# Designing a minibinder for a viral recombinase protein

The target, a viral resolvase/invertase-type recombinase catalytic domain-containing protein: MATKSPTTRSLELLRSRGYTVAVVERSSSFNGVFRRHDLWNIGDLLAIRRDEIMLVQVTSAPNVSSRIKKIKESEYIGAIRESGMLVFVHGWGKKVNGRYECREVDLS

The starting binder, 79 residues long: MSEEEVKKLIEKMSAEELMKMAEKLVKKYPDEPIFFIMKIAKKQLRKLSDKKQELLAKELLKFLVSKVPEEVKEVFEEQ

Modelled complex:
């Protein structure tokens, strides 16, 4: 059985902080090939609290750098920032003590 | 109407048309969490020029066609 996914960990973290969160990535399978469709080529989660809107790319800790690059290269990032939406990367990793921690990188 | 046909229609819509469609979805499906989030996102998009509103809103609506196809198709077919 699979352990809790990084996306689920970010959902729980954000909801514990009072956000309403929607999953805004979509995986599909066509002829055995899986595709991911991140909103604006940036986000896996869209989190809202009062007037605050946050797009969150969720990944494992080793992949944080590649996800930062993906977001910086998105044709949508300029408009997203201009609108006042926040953009974060969540990098989940397991500590030596066995507990999970989240590295949160602000790309707003 | 198919998902691809709806997406093609979205590509041709102006910022005003996109925002009106977003309003219809929120009004028709007030209990759907994704549309509530879209209502709040729309507020931020209004700060942008028409061209940037179109850029972001088209992708958001196309994503919604993929995520909740029956709800979105129904609103488009009521035109």
């Amino acid at each position: 059985m699979a352990t809790k996914s990084p996306t689920t960990r970010s959902l729980e973290l954000l909801r514990s902080r009072g956000y309403t969160v929607a999953v805004v990535e979509r995986s599909s399978s066509f002829n055995g090939v899986f595709r991911r469709h991140d909103l604006w080529n940036i986000g896996d989660l869209l989190a809202i609290r009062r007037d605050e809107i946050m797009l969150v790319q969720v990944t494992s800790a080793p992949n944080v750098s590649s996800r930062i690059k993906k977001i910086k290269e998105s044709e949508y990032i300029g408009a997203i920032r201009e609108s006042g939406m926040l953009v974060f990367v969540h990098g989940w990793g397991k500590k030596v003590n066995g507990r999970y921690e989240c590295r949160e990188v602000d790309l707003s | 109407m198919s998902e691809e046909e709806v997406k093609k229609l979205i590509e041709k819509m102006s910022a005003e048309e996109l925002m009106k469609m977003a309003e219809k979805l929120v009004k028709k499906y007030p209990d759907e969490p994704i549309f509530f989030i879209m209502k709040i996102a729309k507020k931020q998009l209004r700060k942008l020029s028409d061209k940037k509103q179109e850029l972001l809103a088209k992708e958001l609506l196309k994503f919604l066609v993929s995520k909740v196809p029956e709800e979105v198709k129904e609103v488009f077919e009521e035109q």

The target site is largely hydrophobic. Strands supply A22, L39, L46, I48 and I53, loops add V24, W40 and M85, and Y76, A79 and I80 are helical. Its charged residues include R26, D51 and E82. The binder meets this surface with helix 3, helix 4 and their connecting loop.

Every structure and outcome here is computed rather than measured, with binding predicted from a model's score for the interface. Each round mutates the incumbent, the best design so far.

## Round 1: L48→M/L56→R

Binder loop residue L48 touches target E82 and S83, while L56 on helix 4 nestles among target W40, Y76, A79 and I80. What do methionine and arginine do here?

They are expected to hurt badly, and the model cannot place the binder reliably. Burying arginine's charge among hydrophobic residues is a likely cause, though methionine may contribute.

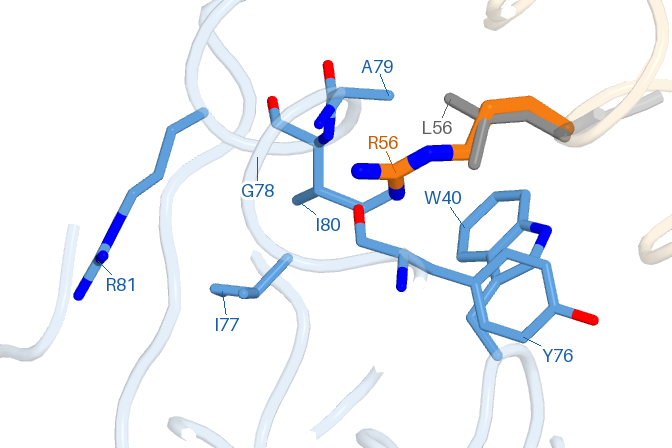
L56→R laid onto the earlier pose near target W40, Y76 and I80, with the old side chain gray, the new orange and target residues blue. Only one of the repeated predictions is pictured each time, with dashes for its possible hydrogen bonds; the discussion ignores those that don't recur across predictions.

## Round 2: F36→E/K67→Q

Binder F36 on helix 3 has no steady contact, and K67 on helix 4 grazes target V23. Do such peripheral mutations matter?

The pair is superior by the score and becomes the incumbent. E36 rests against target I48, Q67 still grazes V23, and binder I37 gains target V21. Less positive charge near target R26 might help, but neither mutation is tested alone.

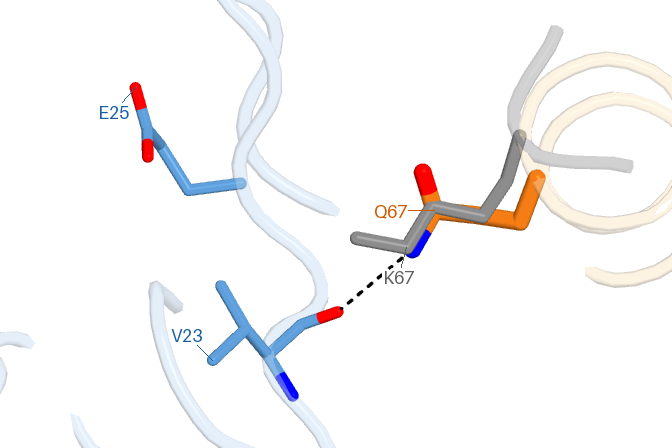
K67→Q beside target V23 and E25.

## Round 3: K43→H/K52→Y

Binder K43 on helix 3 forms a salt bridge with target D51. K52 on helix 4 forms another with target E82 and touches A79. How do rings fare in their place?

By the score, the variant is far inferior. Y52 lies against target G78, A79 and E82, but H43 has no steady partner. Losing both salt bridges probably outweighs the tyrosine's packing.

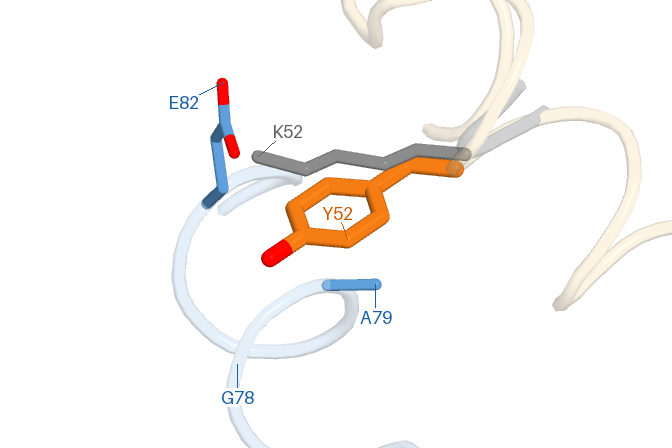
K52→Y with target G78, A79 and E82.

## Round 4: A41→I/K43→H

On binder helix 3, A41 only just reaches target I53 and M85, while K43 pairs with target D51. What happens with isoleucine and histidine?

This combination is expected to hurt. I41 reaches target L46 and I53, but the salt bridge disappears and binder L60 loses target W40. The added bulk apparently fails to offset those losses.

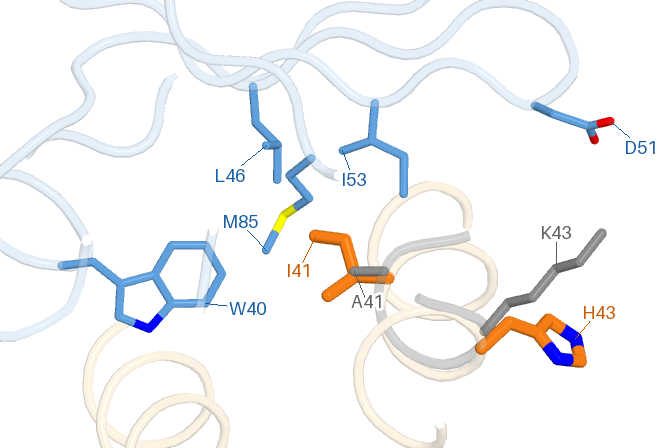
A41→I/K43→H among target L46, D51 and I53.

## Round 5: K47→E/E59→A

Binder K47 on helix 3 brushes target S83, and E59 on helix 4 lies against target W40 and Y76. What follows from reversing one charge and removing the other?

The result is far inferior by the score, with no dependable pose. Alanine may be too short to cover the aromatic rings, and E47 might repel target E82.

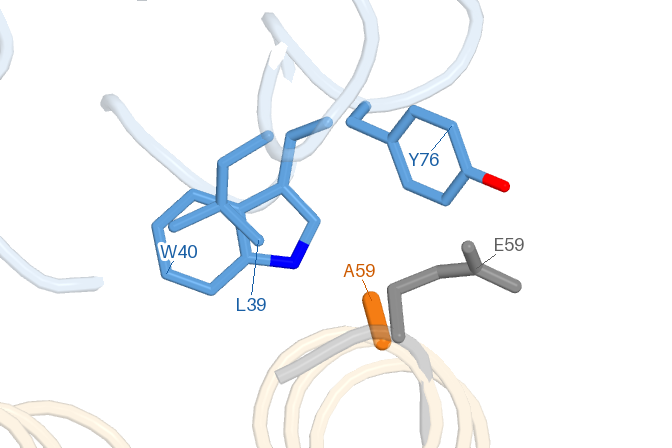
E59→A laid onto the earlier pose by target L39, W40 and Y76.

## Round 6: I40→M/Q44→F

On binder helix 3, I40 touches target I48 and I53, while Q44 touches I53 and hydrogen-bonds to the target's D51 backbone. How do methionine and phenylalanine compare?

They are expected to help, and both enter the incumbent. M40 adds target D51, F44 spreads across target D51, I53, S83, G84 and M85, and binder K47 hydrogen-bonds to the S83 backbone. Broader packing plausibly repays glutamine's lost hydrogen bond.

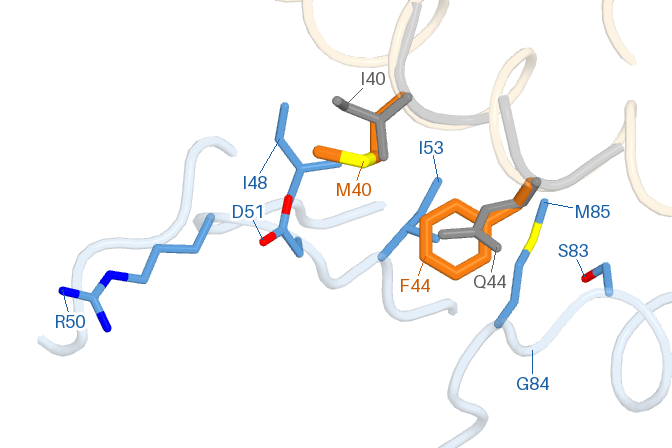
I40→M/Q44→F against target I48, D51, I53 and M85.

## Round 7: I37→L/M40→H

Binder I37 on helix 3 covers target T20, V21, A22, L46 and I48, and M40 spans target I48, D51 and I53. What do leucine and histidine change?

The score rates this design inferior. L37 loses target V21 and L46, and H40 keeps only I48. Different branching and a polar ring seem to fit these strands less closely.

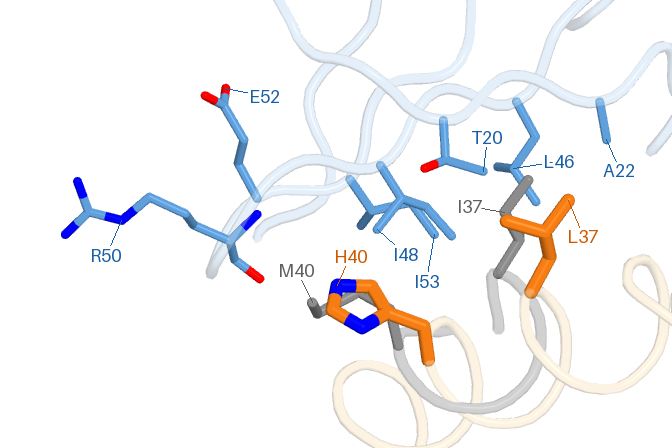
I37→L/M40→H over target T20, A22, I48 and I53.

## Round 8: F63→L/K73→I

Binder F63 on helix 4 leans on target V24 and R26, while K73 on helix 5 has no steady contact. What is the effect of making both aliphatic?

The score is about level, so the incumbent stays. L63 keeps both contacts and adds target L39, and binder Q67 hydrogen-bonds to the target's V23 backbone. An aromatic ring appears optional at 63.

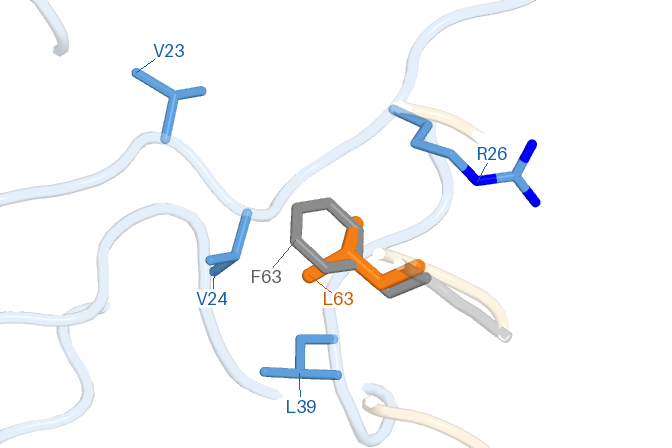
F63→L near target V24, R26 and L39.

## Round 9: A41→V/L60→K

Binder A41 skims target I53 and M85, and L60 on helix 4 presses against target L39 and W40. How does the site take valine and lysine?

A large loss in binding is predicted, and no trustworthy pose emerges. Lysine's charge probably suits this hydrophobic patch poorly, although valine could also crowd the interface.

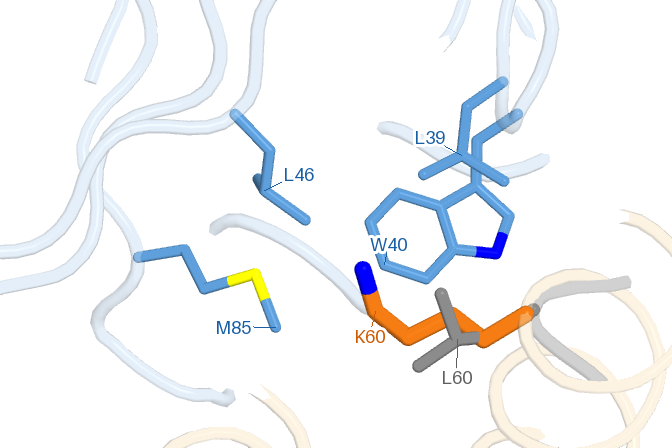
L60→K laid onto the earlier pose among target L39, W40, L46 and M85.

## Round 10: K52→G/E59→L

Binder K52 touches target A79 and pairs with E82, while binder E59 covers target W40 and Y76. Where do glycine and leucine leave the design?

It is far inferior by the score, and its placement is uncertain. Glycine cannot form the salt bridge and may loosen helix 4; leucine's share cannot be separated.

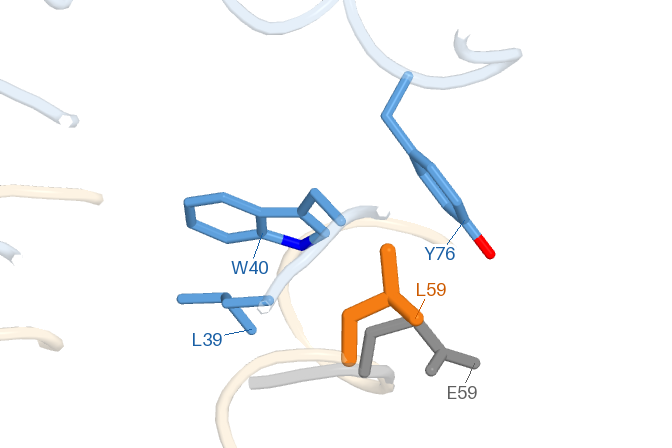
E59→L laid onto the earlier pose beside target W40 and Y76.

## Round 11: F44→Q/L45→I

Binder F44 covers target D51, I53 and S83 through M85, and its helix 3 neighbor L45 also touches M85. What if glutamine returns alongside isoleucine?

The pair is expected neither to help nor to hurt, and is not kept. I45 retains target M85. Q44 touches target I53, S83 and M85 and takes over binder K47's hydrogen bond to the S83 backbone, perhaps compensating for the missing ring.

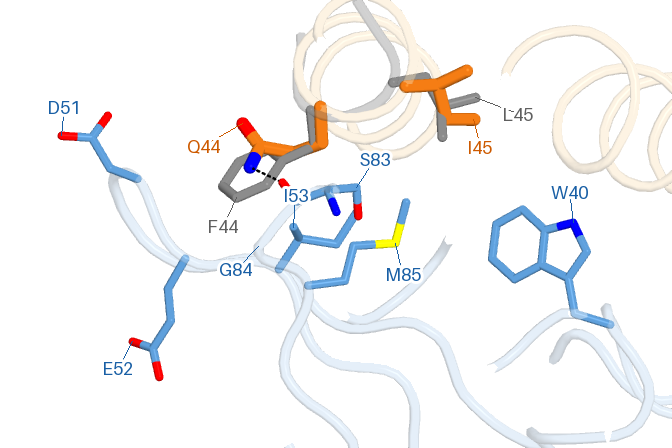
F44→Q/L45→I with target I53, S83 and M85.

## Round 12: L45→W/F63→Q

Binder L45 meets target M85, and binder F63 meets target V24 and R26. What comes of adding one ring and removing another?

The variant is inferior by the score. W45 adds target W40, and Q63 hydrogen-bonds to target R26 and the V24 and E25 backbone. However, binder L60 loses target W40 and binder M40 loses target D51, so tryptophan may be displacing its neighbors.

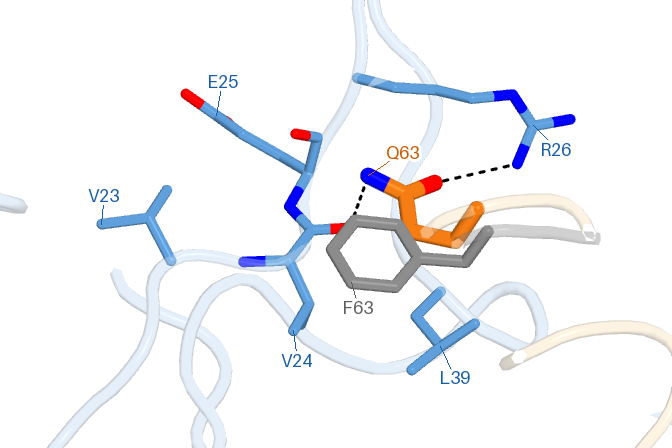
F63→Q beside target V24, E25 and R26.

## Round 13: L48→S/L56→V

Binder L48 rests on target E82 and S83, and binder L56 sits among target W40, Y76, A79 and I80. How do smaller side chains perform?

Shrinking both is expected to hurt severely. The model finds no convincing pose, possibly because valine underfills the pocket and serine gives up the loop's packing.

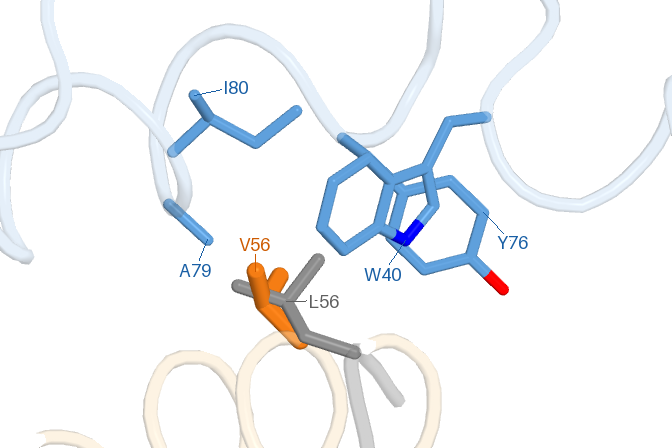
L56→V among target W40, Y76, A79 and I80.

## Round 14: F44→Q/L60→Q

Binder F44 covers the patch around target I53 and M85, while binder L60 contacts target L39 and W40. What do two glutamines bring?

By the score, this design is far inferior. Q60 keeps both partners, but Q44 touches only I53 and M85, and binder M40, L45 and K47 lose contacts. Since round 11 tolerates Q44, polarity at 60 is the likelier cause.

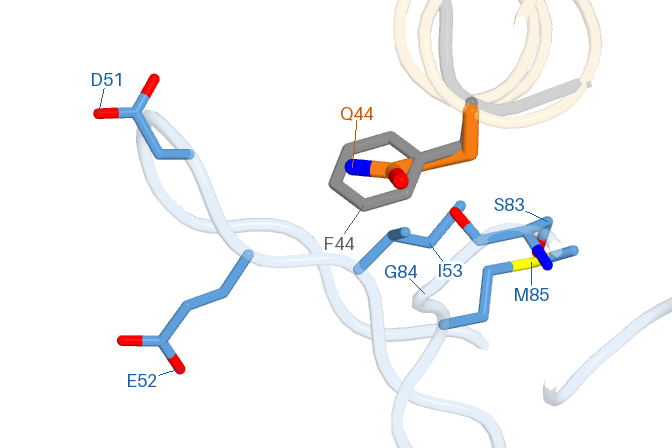
F44→Q near target I53, S83 and M85.

## Round 15: M40→W/E59→Y

Binder M40 lies across target I48, D51 and I53, and binder E59 across target W40 and Y76. What happens with large aromatics at both positions?

They are expected to hurt greatly, leaving no reliable pose. Crowding is plausible, but there are no contacts to confirm it.

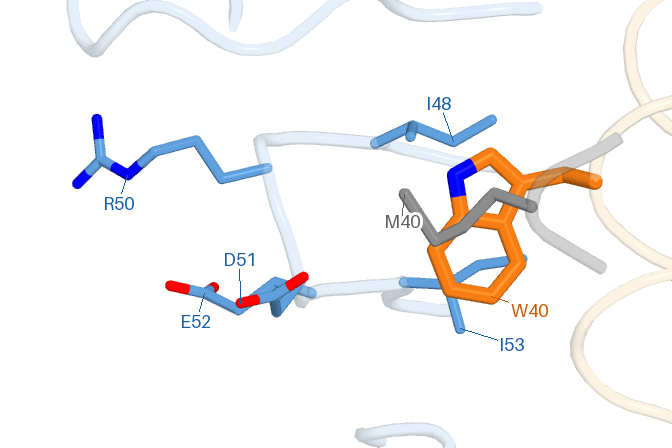
Binder M40→W by target I48, D51 and I53.

## Round 16: F44→E/F63→L

Binder F44 sits against target D51, I53 and S83 through M85, and binder F63 against target V24 and R26. How do glutamate and leucine fare?

The pair is far inferior by the score and cannot be placed with confidence. Round 8 tolerates L63, so suspicion falls on E44, which would bring negative charge onto a hydrophobic patch beside target D51.

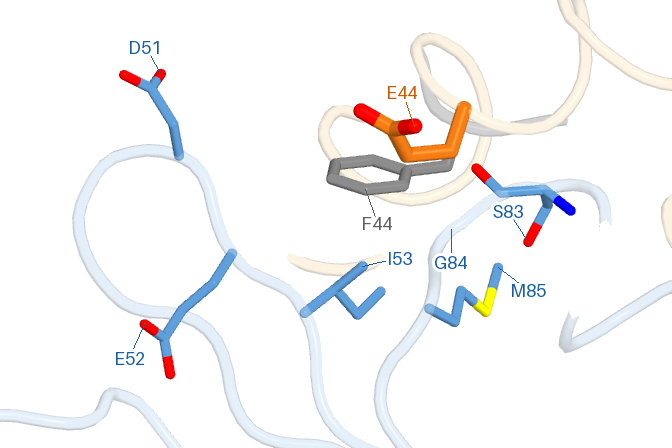
F44→E laid onto the earlier pose near target D51, I53 and M85.

## What this target wants from a binder

The best design comes from round 6 and carries F36→E/I40→M/Q44→F/K67→Q. It is far superior to the start by the score, with a confidently predicted interface.

Its sequence: MSEEEVKKLIEKMSAEELMKMAEKLVKKYPDEPIFEIMKMAKKFLRKLSDKKQELLAKELLKFLVSQVPEEVKEVFEEQ

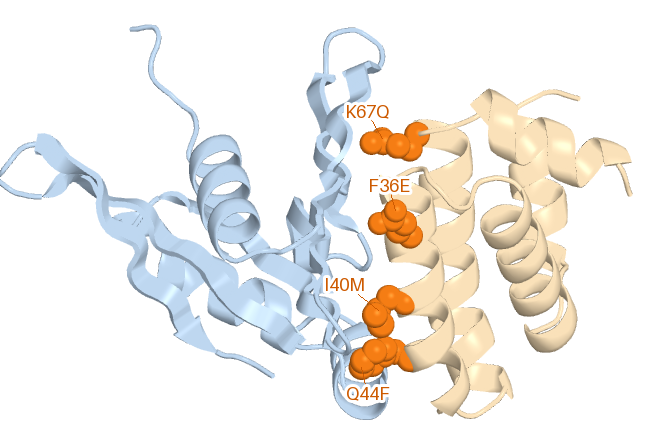
The final complex, with the target pale blue, the binder pale orange and side chains that differ from the start as orange spheres.

Because the mutations come in pairs, preferences at single positions are inferences. The predictions favor closely fitted hydrophobic side chains on the binder: I37 and M40 over the target's strands, L48 in the loop, and L56 and L60 around target W40. Binder position 44 takes phenylalanine, or glutamine when paired with I45, and 63 takes phenylalanine or leucine.

They also favor keeping binder K43 and K52 opposite target D51 and E82, and binder E59 against target W40 and Y76. In the binder, they disfavor charge or a smaller side chain at 56, polar residues at 60, an acid at 44, histidine at 40, and tryptophan at 40 or 45.